Researcher: A lysine juts from a loop between the helices of our target, a PIN domain-containing protein from Bacillota, and a nanobody gathers several side chains around it.

The target is MKIMIDTNLVLDLLLKRKPFDEAAYKIFKLSEEEKIEAFIASFAITDIYYFLRKELSHEICIEAINTLMEIAKPVSIAKKDIEKALRFSEFNDLEDALQLQCAKKIKADYIVTRDERFLKLTNKAITPDEFLKLYEK

The starting nanobody, our binder, numbered sequentially, is QVQLVESGGGLVRTGGSLRLSCAASGSTSSIVVMKWYRQAPGLQREWIATIYRRGGIDYASSVEGRFTGSRENEETVYLYLNNLEPEDTAVYYCEVSLSRLFVTYWGQGTQVTVSS

Co-folded model of the target and the binder:
């Protein structure tokens, strides 16, 4: 099972953000155990670093990102991916369009997100809590 | 390895106040966050507060306005318990989370008892 994850799910895990951190922990634990494959857009790493740096030193941020790379797979962005994302007329946010293109490129079964816009725009989008309920069945 | 020691618990009357402390030692440079929890007899452990490395704090709604967290330094945090009620009787725990994923440590806890 392949899932695409967003920046917020990673931050929920790394910064232990209540009330979201328990679901994030469980999902990434499944990926560590190789029961699912978790993917993240490669461009999200800079966003993760930016938000982590608000609370953490450079060295701690790098360590956290290095350990994230042990359990999540980055999805590269090429010219064709950007061109496809720019054609998604239903998005007003280029980052959301690029996230969707990454999910399509890897043939993700789900996009795991708390973002209400994503949940309304594709039937592959699912909340962390709903994903865990579905996985346990 | 990180060791945590909570202190400052005790017996106090309703309306009283206590200051709890949590001191981390060992390999503390990788600490991301420190948290306070409590566990009353027969109940599940309840999250109380998250204290971020740069001093930001989030509180559970159950204690907001009565409890105040603070960070003295990278290894030591406090929890000020004010206007204590019998329902606040619990063992209070400190937890630390490290930058390495899934690595956390817990202290042994400090007992807080609030009498009528």
């Amino acid at each position: 099972m392949k899932i695409m994850i967003d920046t917020n799910l990673v931050l929920d895990l790394l910064l232990k953000r209540k009330p979201f951190d328990e679901a994030a922990y469980k999902i990434f634990k499944l990926s560590e155990e190789e029961k699912i494959e978790a993917f993240i857009a490669s461009f999200a790493i800079t966003d993760i670093y930016y938000f982590l740096r608000k609370e953490l030193s450079h060295e701690i941020c790098i360590e956290a990102i290095n350990t994230l790379m042990e359990i999540a797979k980055p999805v590269s962005i090429a010219k064709k991916d950007i061109e496809k994302a720019l054609r998604f007329s239903e998005f007003n946010d280029l980052e959301d369009a690029l996230q969707l293109q990454c999910a399509k490129k890897i043939k993700a079964d789900y996009i795991v997100t708390r973002d209400e816009r994503f949940l309304k725009l594709t039937n592959k989008a699912i909340t962390p809590d709903e994903f865990l309920k579905l996985y346990e069945k | 390895q990180v060791q945590l020691v909570e202190s400052g618990g005790g017996l106090v009357r309703t309306g009283g106040s206590l200051r709890l402390s949590c001191a981390a030692s060992g390999s503390t440079s990788s600490i991301v966050v420190m948290k306070w929890y409590r566990q009353a007899p027969g109940l599940q452990r309840e999250w109380i507060a998250t204290i971020y490395r740069r001093g930001g704090i989030d509180y559970a709604s159950s204690v907001e306005g009565r409890f105040t967290g603070s960070r003295e330094n990278e290894e030591t945090v406090y929890l000020y318990l004010n206007n204590l009620e019998p329902e606040d009787t619990a063992v209070y725990y400190c937890e630390v989370s490290l930058s390495r994923l899934f690595v956390t440590y817990w202290g042994q806890g400090t007992q807080v008892t609030v009498s009528s």

Modeller: That is target Lys16. Every structure and effect here comes from computation, not measurement. Each step changes the parent sequence, the best binder so far.

Researcher: Does the binder bind better with p.Lys35Met, p.Arg53Pro, p.Ser99Asp and p.Leu101Gly?

Modeller: No, it is predicted to bind about the same, so the parent stays. Met35 loses the salt bridge to target Asp21, Pro53 leaves target Ile60, Asp99 lets go of target Glu63, and Gly101 gives up most of a hydrophobic patch. New contacts, including binder Tyr52's hydrogen bond to the target Leu15 backbone, may compensate.

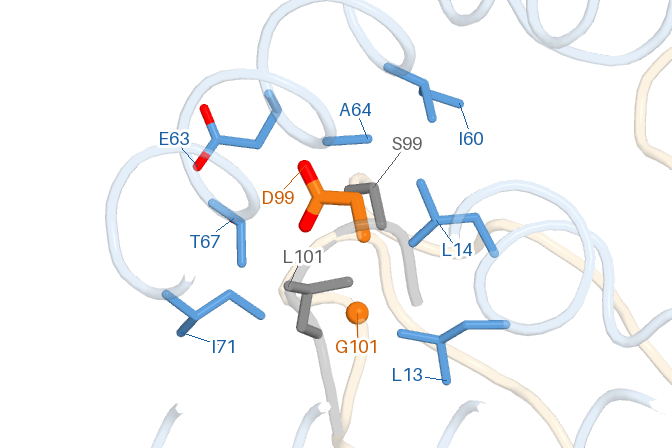
p.Leu101Gly and p.Ser99Asp near target Leu13, Glu63 and Ile71, with old side chains gray, new ones orange and target residues blue. Here and below, any dashes link polar atoms that lie close in one sampled model; a bond that most other predictions lack is treated as absent in the text.

Researcher: Does p.Arg53Gln, in CDR2, improve complementarity?

Modeller: Yes, predicted binding improves greatly, and this becomes the parent. Arginine lay against target Leu56 and Ile60. Glutamine keeps Leu56 and hydrogen bonds to the target Ser57 backbone, which probably suits its shorter, neutral amide.

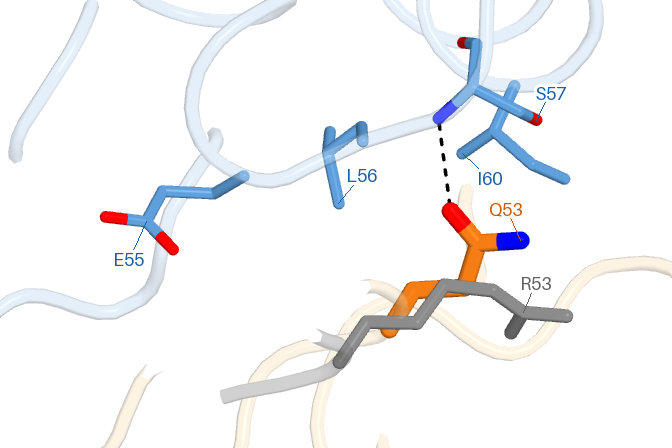
p.Arg53Gln beside target Leu56, Ser57 and Ile60.

Researcher: Do p.Gln53Ile and p.Ser97Tyr weaken or strengthen the association?

Modeller: They weaken it sharply in the prediction, leaving no reliable pose. Isoleucine cannot replace glutamine's hydrogen bond, and tyrosine may crowd target Lys16, where the small CDR3 serine rested. Either could be responsible.

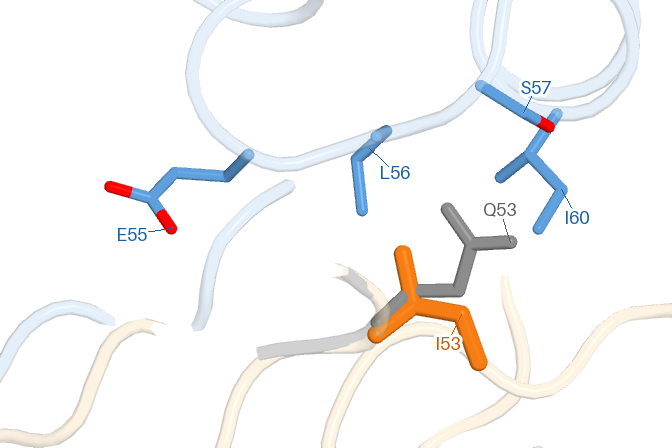
p.Gln53Ile beside target Leu56, Ser57 and Ile60.

Researcher: Do p.Tyr52His and p.Arg54His do anything to binding at all?

Modeller: Yes, they are predicted to weaken it greatly, and the binder's placement becomes uncertain. Tyr52 lay against target Leu15 and Glu55, and Arg54 against target Glu55 and Leu56. Histidines may cover that surface poorly.

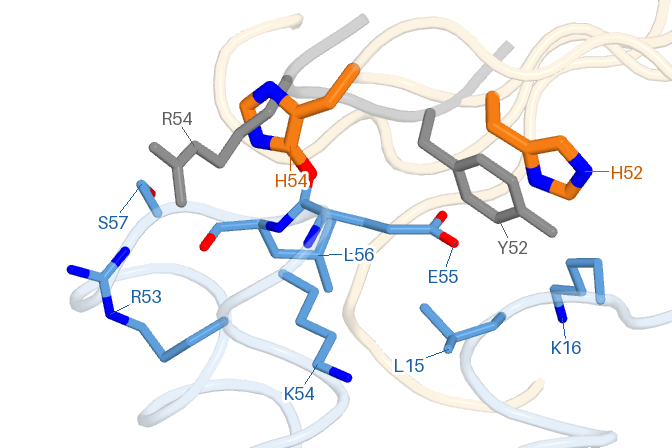
p.Tyr52His and p.Arg54His near target Leu15, Glu55 and Leu56.

Researcher: Would p.Ser30Asn and p.Gln53Arg help or hurt?

Modeller: Hurt, badly, by prediction. In CDR1, Asn30 only grazes target Glu63, which serine hydrogen bonded. Arg53 forfeits the bond to target Ser57, undoing the earlier gain, so it likely shares the blame.

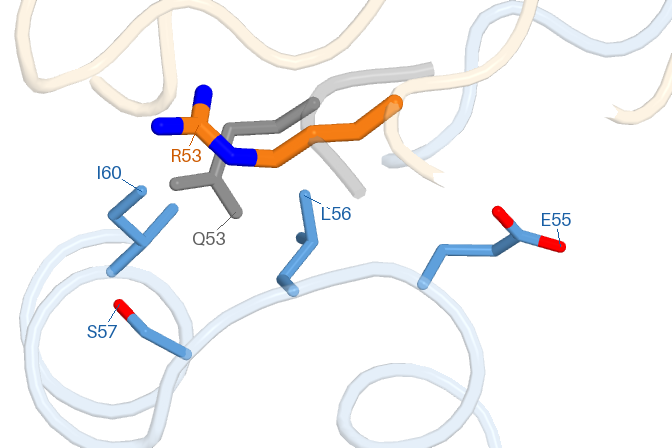
p.Gln53Arg beside target Leu56 and Ser57.

Researcher: Is binding better with p.Ser99Asp and p.Arg100Leu, in CDR3?

Modeller: No, it is expected to be far worse. Leu100 finds target Ala64, where arginine hardly engaged the target, but Asp99 loses the hydrogen bonds to target Glu63 and Thr67. Repulsion between the acids is plausible, though Asp99 also appeared in the neutral first step.

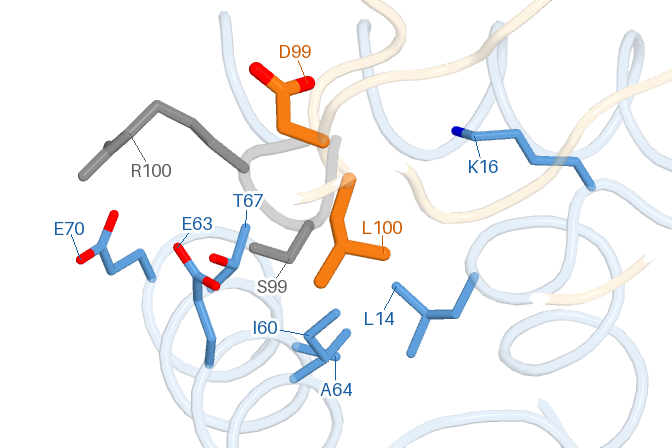
p.Ser99Asp and p.Arg100Leu near target Glu63, Ala64 and Thr67.

Researcher: Do p.Lys35Gln and p.Tyr52Trp improve the fit?

Modeller: No, modelled binding worsens greatly. Gln35 hydrogen bonds to target Lys18 but surrenders lysine's salt bridge to target Asp21 and its bond to the target Lys16 backbone. Trp52 keeps tyrosine's neighbours and adds target Lys16, so extra contact is evidently not enough.

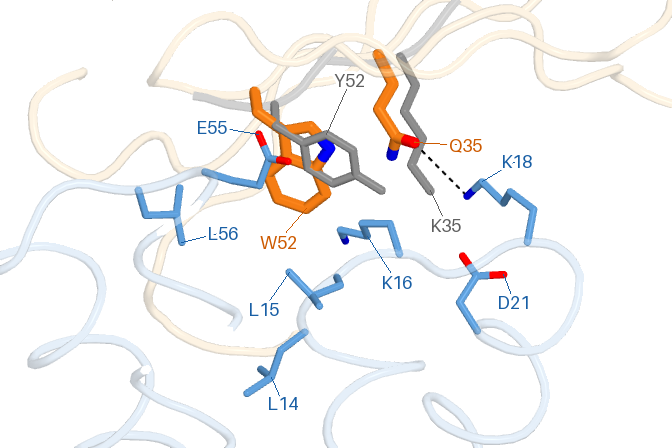
p.Lys35Gln and p.Tyr52Trp around target Lys16, Lys18 and Asp21.

Researcher: Do p.Ile57Thr and p.Ser99Ala weaken or strengthen the association?

Modeller: They strengthen it in the prediction, and both carry forward. Binder position 57 makes no lasting contact either way. Ala99 loses the hydrogen bond to target Glu63 but still rests there and keeps its backbone bond to target Thr67. Binder Tyr52 gains a bond to the target Leu15 backbone, but the contacts don't clearly explain the improvement.

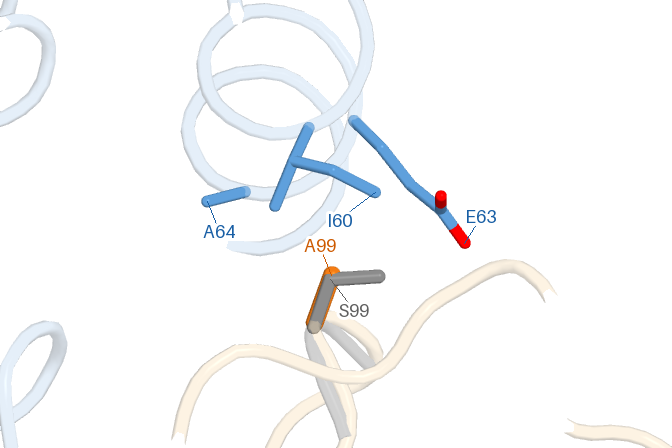
p.Ser99Ala beside target Ile60, Glu63 and Ala64.

Researcher: Do p.Arg54Leu, p.Asp58Asn, p.Ala99Thr and p.Thr104Ser affect binding at all?

Modeller: Yes, they strengthen predicted binding, giving a new parent. Leu54 keeps the backbone pairing with target Glu55, adds contact with target Ser57 and removes a positive charge near target Arg53, although arginine's bond to that residue's backbone goes too. Thr99 offers a hydroxyl to target Glu63 and a methyl for target Ile60. Binder positions 58 and 104 stay off the interface. No single change can claim the credit.

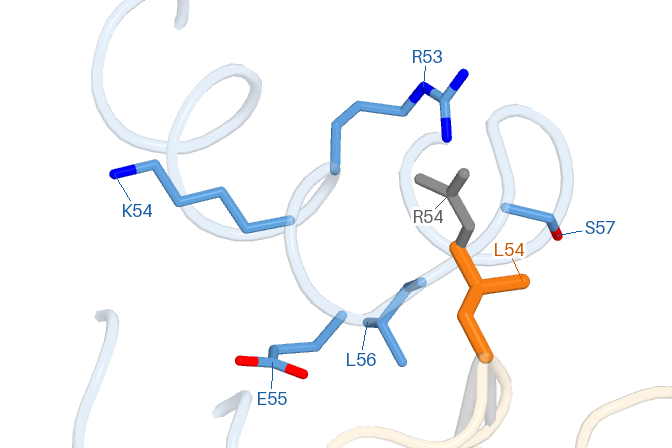
p.Arg54Leu beside target Arg53, Glu55 and Ser57.

Researcher: Would p.Tyr52Lys help or hurt?

Modeller: Hurt, and the computed loss is large. Lysine forms a salt bridge with target Glu55 but abandons target Leu15, both the packing and the backbone hydrogen bond. An exposed ion pair apparently cannot replace the ring and its hydroxyl.

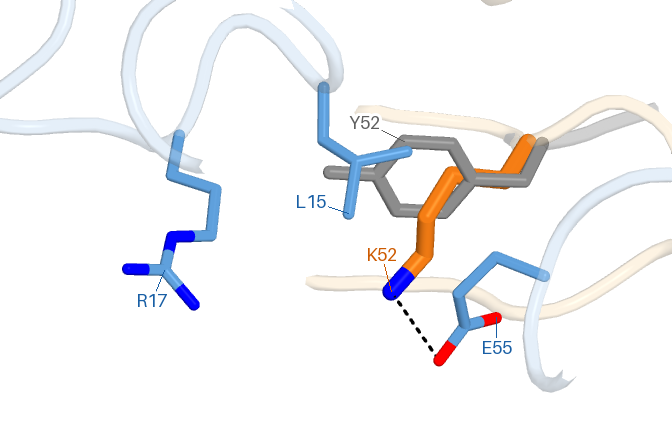
p.Tyr52Lys between target Leu15 and Glu55.

Researcher: Does the binder do better with p.Leu54Arg and p.Leu101Gly?

Modeller: No, far worse, as modelled. Arg54 again puts like charge near target Arg53. Gly101 vacates target Leu13 and Ile71, and binder Thr99 loses its hold on target Ile60 and Thr67. Glycine was tolerated among the first step's changes, so its share is uncertain.

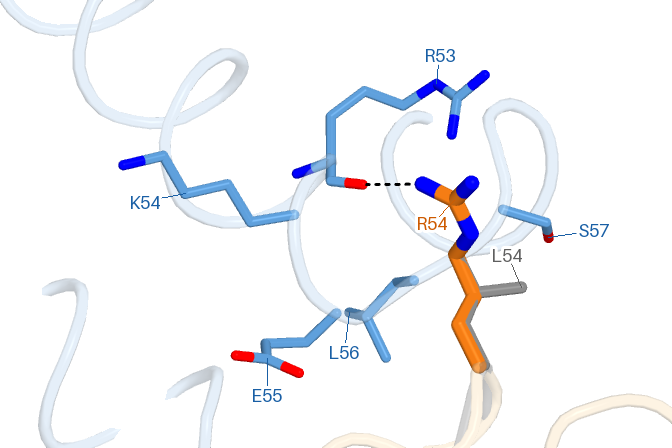
p.Leu54Arg beside target Arg53, Glu55 and Leu56.

Researcher: Do p.Leu54Gly and p.Thr99Ala improve complementarity?

Modeller: No, predicted binding worsens. Gly54 retains only the backbone pairing with target Glu55, while Ala99 loses target Ile60 and the hydrogen bond to target Glu63. Binder Gln53 also slips from target Ile60, suggesting these side chains support one another.

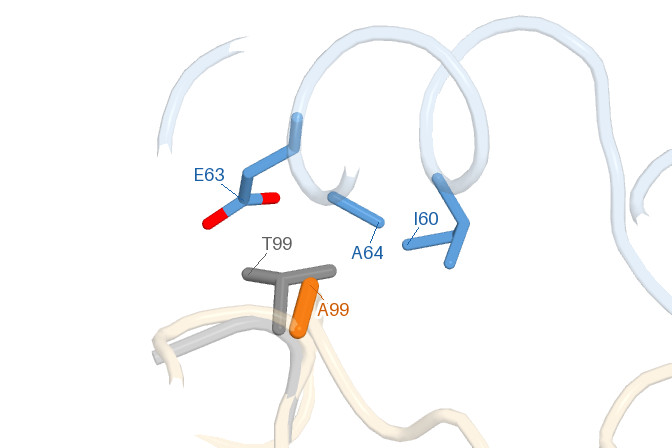
p.Thr99Ala beside target Ile60 and Glu63.

Researcher: Do p.Val33Ala, p.Gln53Arg, p.Leu54Arg and p.Thr99Ser weaken or strengthen the association?

Modeller: They are expected to weaken it severely, and no dependable pose emerges. Val33 touched target Lys16, Gln53 bonded to target Ser57, Leu54 covered target Leu56, and Thr99 reached target Ile60. Trimming two side chains while restoring both arginines may disturb too much together.

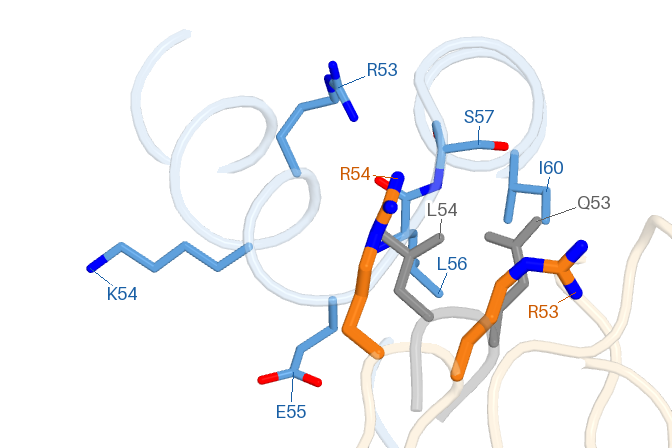
p.Gln53Arg and p.Leu54Arg near target Arg53, Ser57 and Ile60.

Researcher: Does p.Gln53Leu do anything to binding?

Modeller: Yes, it weakens predicted binding greatly. Leucine sits against target Leu56 and Ile60 but cannot make glutamine's hydrogen bonds to target Ser57. Despite the hydrophobic neighbours, this position seems to need a polar tip.

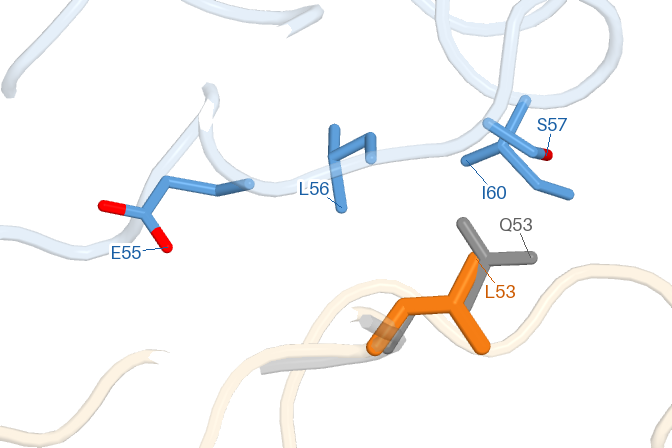
p.Gln53Leu beside target Leu56, Ser57 and Ile60.

Researcher: Would p.Tyr52Leu and p.Leu54Gly help or hurt?

Modeller: Hurt greatly, the prediction says, with no trustworthy pose. Leu52 lacks the hydroxyl that reached target Leu15, and Gly54 has no side chain to cover target Leu56 and Ser57. CDR2 probably loses much of its grip.

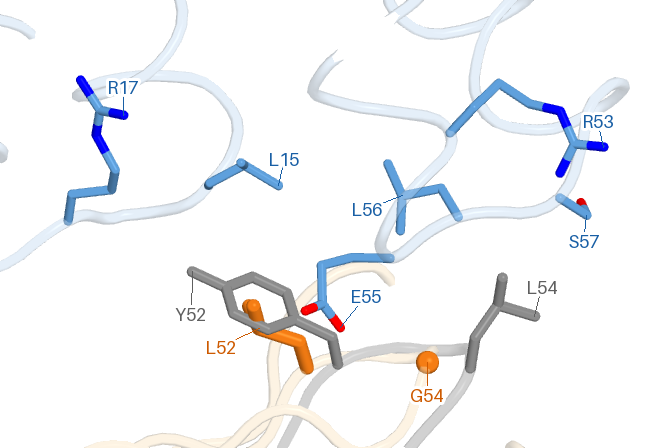
p.Tyr52Leu and p.Leu54Gly near target Leu15, Glu55 and Leu56.

Researcher: Is binding better with p.Ser30Asn, p.Tyr52Gln, p.Gln53Pro and p.Phe102Leu?

Modeller: No, it is predicted to be far worse, with the pose unresolved. The first three replace hydrogen-bond partners of target Glu63, Leu15 and Ser57. The last removes a CDR3 ring lying among target Tyr25, Phe28, Lys29, Glu32 and Ile71. Their effects cannot be separated.

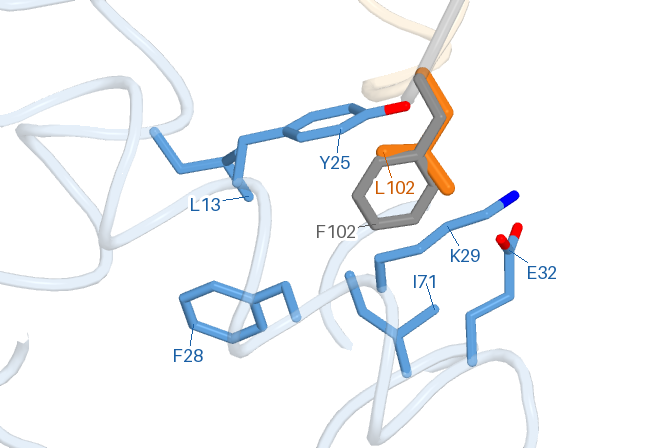
p.Phe102Leu among target Tyr25, Phe28 and Ile71.

Researcher: Which design is best overall?

Modeller: The parent from step nine, predicted to bind far better than the start, with a confident interface. It carries p.Arg53Gln, p.Arg54Leu, p.Ile57Thr, p.Asp58Asn, p.Ser99Thr and p.Thr104Ser.

Its sequence is QVQLVESGGGLVRTGGSLRLSCAASGSTSSIVVMKWYRQAPGLQREWIATIYQLGGTNYASSVEGRFTGSRENEETVYLYLNNLEPEDTAVYYCEVSLTRLFVSYWGQGTQVTVSS

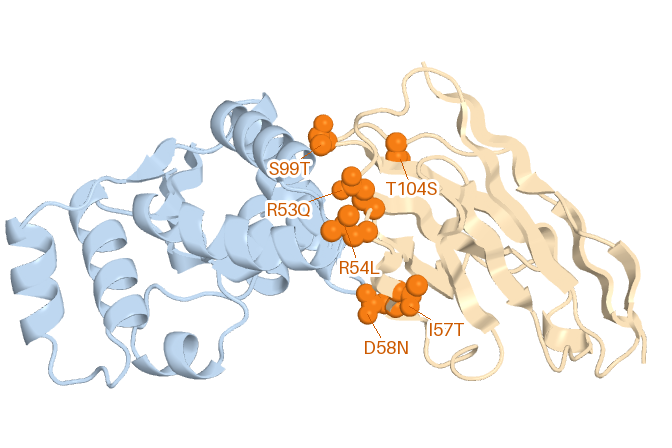
The final complex, target pale blue and binder pale orange, with side chains that differ from the start as orange spheres.

Researcher: What does this target want from a binder?

Modeller: The predictions most clearly favor binder Gln53, a neutral amide for target Ser57, and binder Tyr52, a ring and hydroxyl for target Leu15. With less certainty, since they changed only in combination, they favor hydrophobic Leu54 over target Leu56, the small hydroxyl-bearing Ser30 and Thr99 at target Glu63, positive Lys35 at target Asp21, and Leu101 and Phe102 on the hydrophobic patch around target Ile71. They disfavor arginine or leucine at binder position 53, lysine at 52, and probably arginine or glycine at 54 and an acid facing target Glu63.